# A nanobody against the FMN-binding protein MioC

The surface covered by this nanobody lies where the two ends of the MioC chain come together. It takes in the N-terminal residues, the end of one helix with the loop that follows, and the C-terminal helix. The target is the FMN-binding protein MioC from Pasteurellaceae, and the sequence used may represent one domain of it.

Target sequence: MKETIAVVSGSTLGSAEYVAEHLNDLLQQDFATTLIHGAHLDDIIEYKIWLIVTSTHGAGELPDNLKPLFKQIRQQNPNLTDLRFAVVCLGNSDYDTFCFAADTVQSVLTEKSAVEICPCLKIDTLTVEDNEQYAENWLPQFIQGLA

Starting nanobody: QVQLVESGGGLVQAGDSLRLSCAASGRTDSTRRIGWFRQALGKEREFVAVILRIGDIAYYTDSVKGRFTISRDNAKNTVYLQMNSLKPEDTAVYYCARLQKGYFRRYRGSEAYEYWGQGTQVTVSS

Predicted starting complex, target first:
């Protein structure tokens, strides 16, 4: 019954990738993890715990490297009843679409019966100086949600 | 290879406190994911507490919450179980072990643990 956390990044410019890498490095101290930059459903469907770290594209969309995953989930309609997930979203609060990517992830996954195990973290790049540390401070909530 | 050795058990009165130690040896940083289990006479080994490396986050079985505290001293490579307000039903052999990587969601089950110590007896008289 070994369980691996899939840490998935979605970014057009690498900022979410750095946060995902940082959280993956921390989690590896106690957990089995795999780090995936962008994803297709076949890459990730075997994992029952997803930590999704994504930026929001300018119009409130998912980054291009995560769009295939969520399009495939809608098209293939997999049963995600056993899936547990959490979301970290980076965005800029000057935009009306601040962290809309998180809303999309939450909507698509919960429509397929996946369970969000802790509150989504929204990182406002205007006010947060150290994105990695900010996400690190949230990480205990994610771990608690797995318990 | 990691070796875990428990100490600090003994005979005490109800209401007393004891501190158990789990000394780790072998590899450096051997106190990752150390848990405590106990086994009363005629019963199965049951989960008591576990401490993670990340943030020293700890989890407890319900019957000991508020009375027991698990902690880690990295300098001494030792994990402690501080047991306060002891009750006769806490009487058991206490074991420490390490939770296997990737088994966190099974942390209450003894099958998820390895490198079991030899145990230390705690007896609480009324």
């Amino acid at each position: 019954m070994k369980e691996t956390i899939a840490v998935v990044s979605g970014s057009t410019l690498g900022s979410a990738e750095y946060v995902a890498e940082h959280l993956n490095d921390l989690l590896q101290q106690d957990f089995a993890t795999t780090l995936i930059h962008g994803a297709h459903l076949d890459d990730i469907i075997e994992y029952k715990i997803w930590l999704i770290v994504t930026s929001t594209h300018g119009a409130g969309e998912l980054p291009d490297n995560l769009k295939p995953l969520f399009k495939q989930i809608r098209q293939q309609n997999p049963n995600l009843t056993d899936l547990r997930f959490a979301v970290v979203c980076l965005g800029n609060s000057d935009y009306d679409t601040f962290c809309f990517a998180a809303d999309t992830v939450q909507s698509v996954l919960t429509e397929k019966s996946a369970v969000e195990i802790c509150p989504c973290l929204k990182i406002d790049t205007l006010t947060v100086e150290d994105n990695e540390q900010y996400a690190e401070n949230w990480l205990p909530q994610f771990i608690q949600g797995l318990a | 290879q990691v070796q875990l050795v428990e100490s600090g058990g003994g005979l005490v009165q109800a209401g007393d406190s004891l501190r158990l130690s789990c000394a780790a040896s072998g590899r450096t940083d051997s106190t990752r994911r150390i848990g405590w289990f106990r086994q009363a006479l005629g019963k199965e080994r049951e989960f008591v507490a576990v401490i993670l490396r990340i943030g020293d986050i700890a989890y407890y079985t319900d019957s000991v919450k508020g009375r027991f505290t698990i902690s880690r001293d990295n300098a001494k490579n030792t994990v402690y179980l501080q047991m306060n307000s002891l009750k006769p039903e806490d009487t058991a052999v206490y074991y420490c072990a390490r939770l296997q990587k990737g088994y966190f969601r099974r942390y209450r089950g003894s099958e998820a643990y390895e490198y079991w110590g030899q145990g230390t007896q705690v007896t609480v008289s009324s």

Residues are numbered sequentially along each chain, without an antibody numbering scheme. All structures here are computed, and the effect of each replacement is inferred from a prediction of the interface, with nothing measured. Each trial makes one replacement in the nanobody and is compared with the baseline, the best design up to that point.

## The acidic residues E3 and D30 of the target

Trial 1 makes the replacement R105→Q in CDR3, and the predicted effect is negative. The arginine forms a salt bridge with target E3 and packs against target L146 and R84, despite sharing a positive charge with the latter. Glutamine, shorter and neutral, keeps only a contact with E3. Elsewhere, binder Y59 gains contacts with the C-terminal helix, while binder F104 loses target I143. The salt bridge and the long reach of arginine appear to be worth more than relief from the nearby like charge.

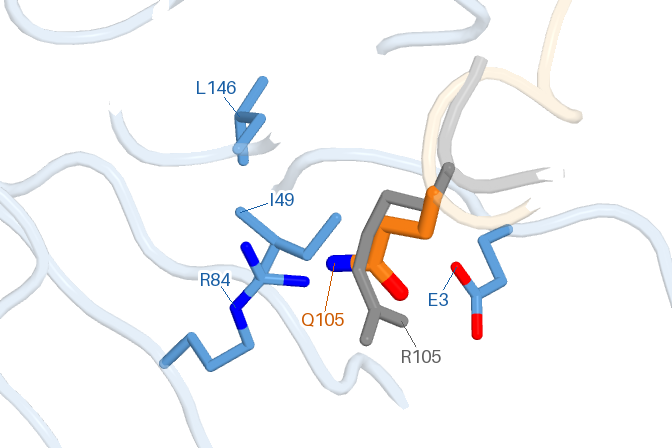
R105→Q beside target E3, I49, R84 and L146, with the old side chain in gray, the new one in orange and the target's residues in blue. Only one of the repeated predictions is pictured each time, with dashes for its possible hydrogen bonds; only those that persist from model to model count as bonds in the text.

In trial 2, R33→Y in CDR1 comes out far behind in the prediction. R33 donates a hydrogen bond to the backbone of target Q29 and lies against target D30, with which it forms a salt bridge. The last turn of a helix exposes carbonyl oxygens, natural partners for an arginine. With tyrosine, no reliable bound arrangement is predicted, so its contacts cannot be described. A rigid, neutral ring is plausibly a poor substitute at this spot.

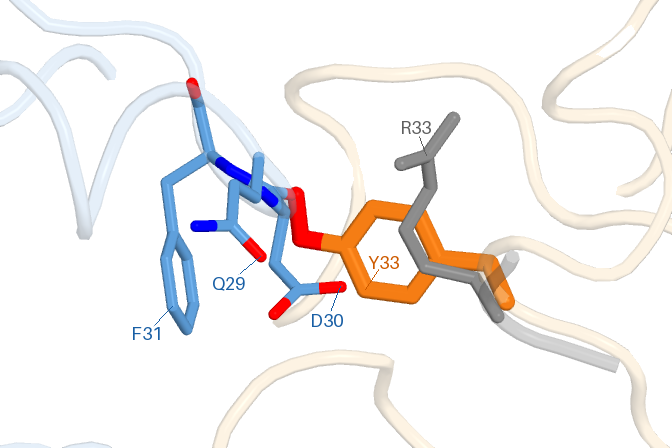
R33→Y with target Q29, D30 and F31.

## CDR2 across the two helices

The replacement I57→L in trial 3 is expected to help. Both side chains rest on P140 and I143 in the target's C-terminal helix, so the local contacts do not explain the gain. Leucine is similarly hydrophobic but branches farther from the backbone, which may let it settle more comfortably. A hydrogen bond also appears between binder R32 and the backbone of target Q29. L57 joins the baseline.

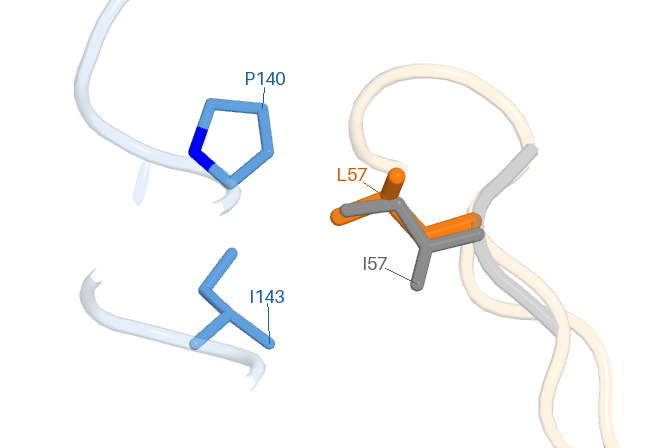
I57→L with target P140 and I143.

Trial 4 tests Y59→S, also in CDR2, with a strongly negative predicted effect. The tyrosine packs against A147, the target's last residue, whereas serine makes no consistent contact with the target. Serine keeps a hydroxyl but lacks the ring, so the likely loss is reach and flat packing surface. The penalty is large for so modest a contact, and the ring may also support neighboring parts of the binder.

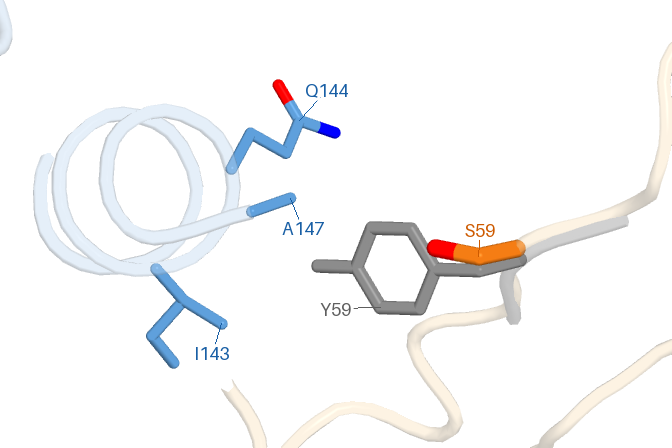
Y59→S near target I143, Q144 and A147.

With R53→K in trial 5, the prediction is essentially unchanged. Either residue packs against target Q29 and hydrogen bonds to target D30 through its own backbone. That bond needs no particular side chain, and lysine offers a similar long, positively charged arm. The baseline keeps R53.

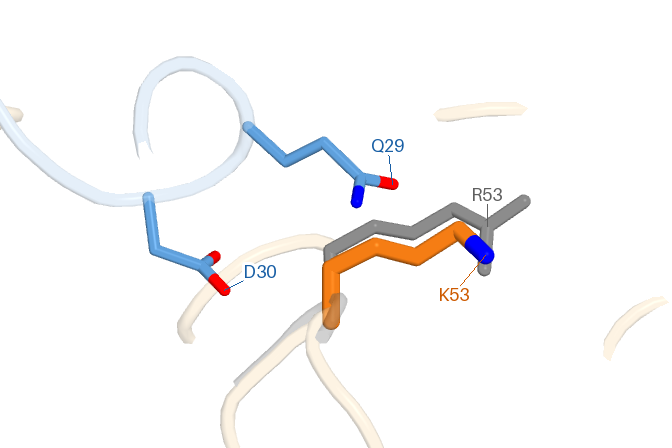
R53→K with target Q29 and D30.

## Around D30 and F31 of the target

Trial 6 introduces K101→A in CDR3 and comes out level with the baseline. The lysine hydrogen bonds to the backbone of target Q28 and packs against Q28, D30 and F31. Alanine only grazes target K2, D30, F31 and A32, and the salt bridge from binder R33 to D30 disappears too. These losses carry no evident cost, which suggests that the lysine contributes little on balance and that the salt bridge is dispensable. The replacement is not kept.

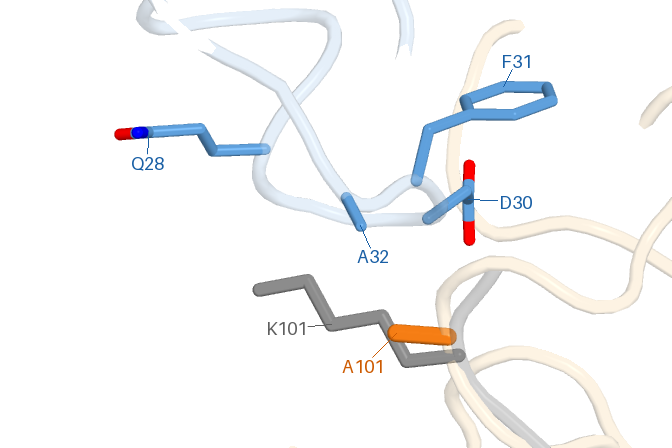
K101→A with target Q28, D30, F31 and A32.

In trial 7, I54→N in CDR2 is expected neither to help nor to hurt. Isoleucine sits between the two target helices, touching L26, L27, Q29, D30, F31 and I143. Asparagine gives up most of this packing but keeps I143 and the backbone hydrogen bond to D30, and it adds hydrogen bonds to D30 and to the backbone of L26. Binder K101 also stops packing against target Q28. The new polar bonds seem to offset the lost hydrophobic contact, and I54 stays in the baseline.

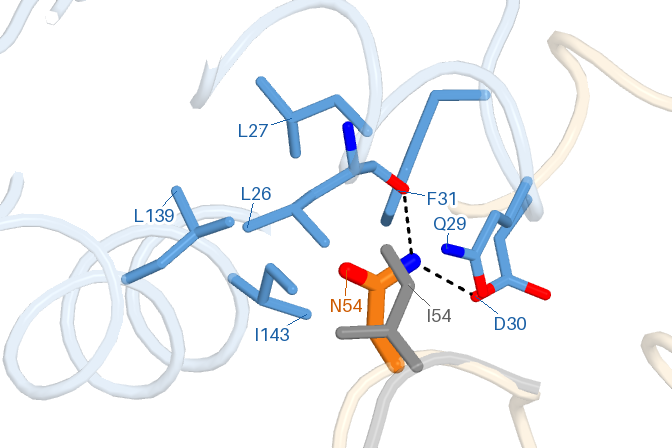
I54→N among target L26, L27, Q29, D30, F31, L139 and I143.

Trial 8 makes a similar change nearby, L52→N, which is expected to hurt badly. In the baseline, the leucine packs against target D30 and F31. The asparagine variant has no dependable predicted placement on the target. One reading is that position 52 needs a nonpolar side chain against the phenylalanine, since an amide is costly to bury without hydrogen-bond partners. Asparagine can thus be tolerated at one position and poorly suited only two residues away.

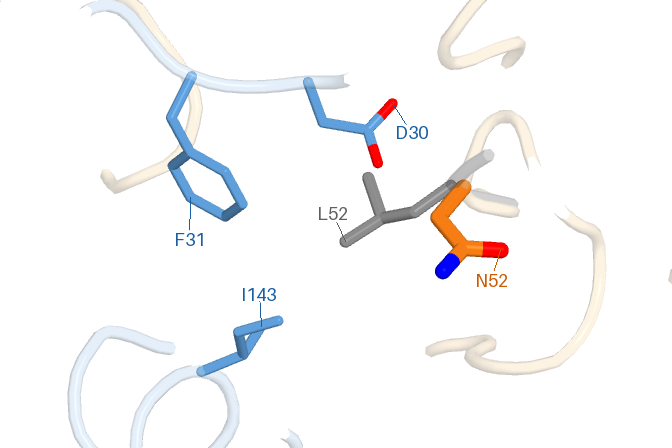
L52→N, with the variant laid onto the earlier design's pose, beside target D30, F31 and I143.

## The borders of the patch

The CDR3 replacement Y103→D in trial 9 comes out behind in the prediction. Tyrosine lies against M1 and K2 at the target's N-terminus, and aspartate makes only glancing contact with them. Binder R32 gains packing on target Q29, while binder K101 loses its packing on Q28. An acid might seem a good match for K2, but no salt bridge forms. A broad ring against the long methionine and lysine side chains apparently serves better.

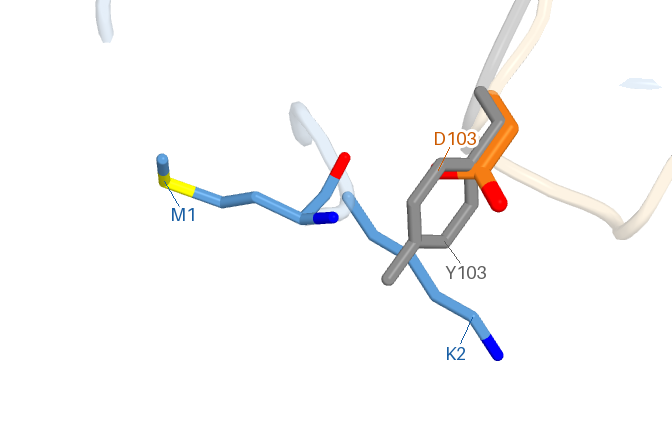
Y103→D with target M1 and K2.

For K101→L in trial 10, the predicted effect is positive. The lysine's contacts with target Q28 and D30 go, including its hydrogen bond, and leucine packs against target F31 and A32. Binder R32 now packs against target Q29, and binder R33 again loses its salt bridge. Since alanine here merely matches lysine, removing the charge seems insufficient, and the gain probably comes from a nonpolar side chain large enough to cover F31 and A32. L101 is carried forward alongside L57.

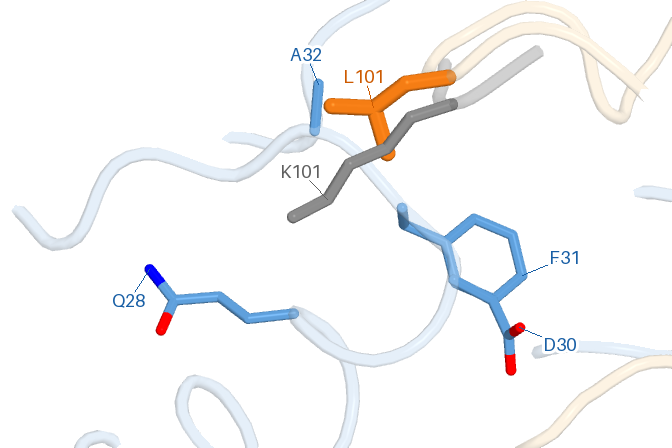
K101→L with target Q28, D30, F31 and A32.

Trial 11 repeats R53→K on the updated baseline, and the predicted effect is again neutral. Packing on target Q29 and the backbone hydrogen bond to target D30 both persist. The two basic residues look interchangeable here, and R53 is retained.

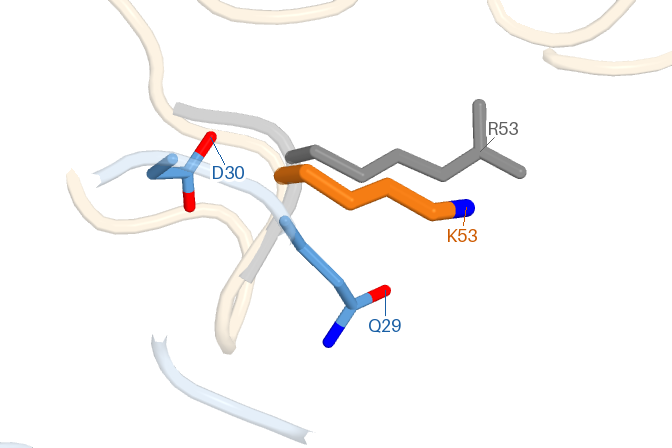
R53→K in the L101 background, with target Q29 and D30.

In trial 12, Y107→W in CDR3 is expected to hurt. Tyrosine packs against target A147, but the larger tryptophan finds no lasting contact. The change also spreads: binder L52, F104 and R105 lose packing on target F31, I143 and E3 respectively, while binder L57 picks up Q144 and binder L101 picks up D30. The bulkier ring may fit poorly beside the target's C-terminus and shift the surrounding loops.

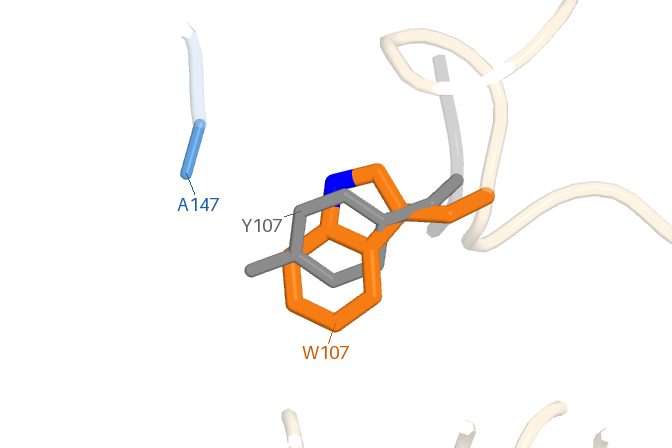
Y107→W with target A147.

## The helix end and its neighbors

Trial 13 returns to R33→Y, now with L57 and L101 present, and it falls far behind in the prediction. In this baseline the arginine has no salt bridge, but it still packs against target D30 and hydrogen bonds to the backbone of Q29. Tyrosine does take up a defined position this time, packing against D30 and bonding to its backbone instead. Taken with trial 2, this suggests that arginine's value lies more in its shape and its bond to Q29 than in pairing with the aspartate.

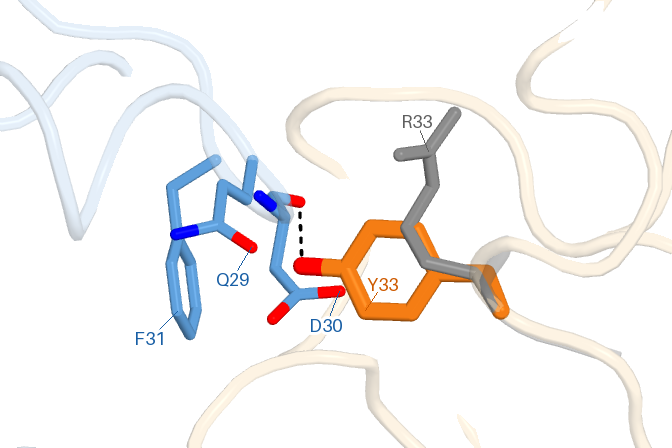
R33→Y in the L57 and L101 background, with target Q29, D30 and F31.

The predicted effect of G102→I, in trial 14, is strongly negative. This CDR3 glycine forms a backbone-to-backbone hydrogen bond with target E3, which requires the two chains to come close. With isoleucine, the prediction settles on no trustworthy complex. A branched side chain could obstruct that approach or prevent a loop conformation available to glycine, and the trial cannot separate the two explanations.

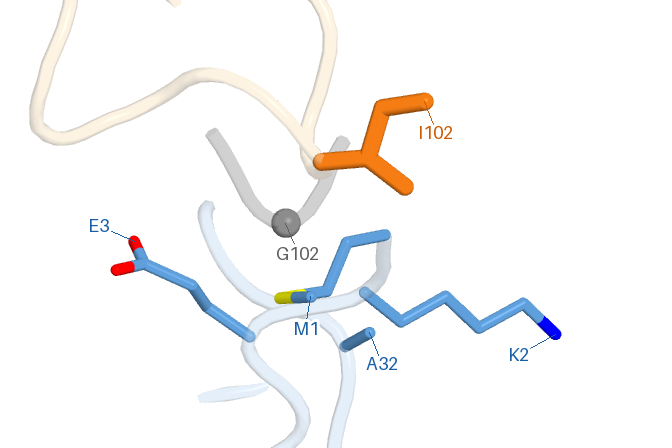
G102→I near target M1, K2, E3 and A32.

Trial 15 swaps one isomer for another with L101→I, and the two come out about even. Isoleucine keeps the packing on target F31 and A32 and also touches D30. This fits a site that favors a medium-sized hydrophobic residue with little regard for where it branches. The baseline keeps L101.

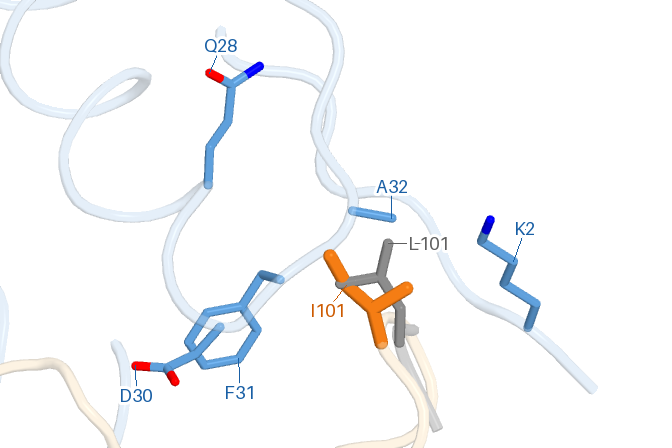
L101→I with target K2, Q28, D30, F31 and A32.

In trial 16, I54→F comes out ahead in the prediction. Phenylalanine keeps the contacts with target L26 and I143 and the backbone hydrogen bond to D30. It gives up packing on L27, D30 and F31 and reaches E136, L139 and P140 on the C-terminal helix. Given that asparagine matches isoleucine here, hydrophobicity alone is an unlikely explanation, and the benefit probably comes from the ring's longer reach between the helices. F54 enters the baseline.

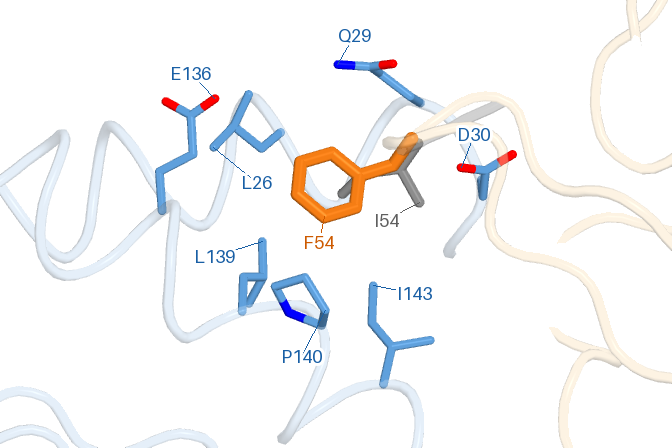
I54→F among target L26, Q29, D30, E136, L139, P140 and I143.

## The whole interface

The best design overall combines I57→L, K101→L and I54→F. It comes out far ahead of the starting nanobody in the prediction, and its interface is modelled with confidence.

Final nanobody: QVQLVESGGGLVQAGDSLRLSCAASGRTDSTRRIGWFRQALGKEREFVAVILRFGDLAYYTDSVKGRFTISRDNAKNTVYLQMNSLKPEDTAVYYCARLQLGYFRRYRGSEAYEYWGQGTQVTVSS

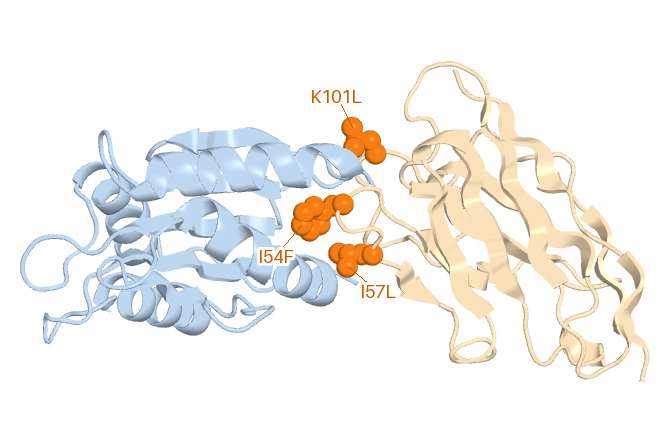
The final complex, with the target in pale blue, the binder in pale orange and the side chains that differ from the start as orange spheres.

The predictions favor a binder that covers this target's nonpolar surface while hydrogen bonding to its exposed backbone. On the binder, that means an aromatic ring at 54 between the helices, leucine at 57 on P140 and I143, leucine at 52 against F31, and leucine or isoleucine at 101 over F31 and A32. Binder F104 also packs on F31 and the C-terminal helix, though no trial tests it. At the borders, tyrosine is favored at binder positions 59 and 107 against A147, and at 103 against M1 and K2.

The favored polar contacts are binder R33 to the backbone of target Q29, and binder G102 and R105 to target E3, while position 53 accepts arginine or lysine. The changes the predictions most disfavor are tyrosine at 33, asparagine at 52, serine at 59 and isoleucine at 102. Glutamine at 105, aspartate at 103 and tryptophan at 107 are also expected to hurt, though less severely.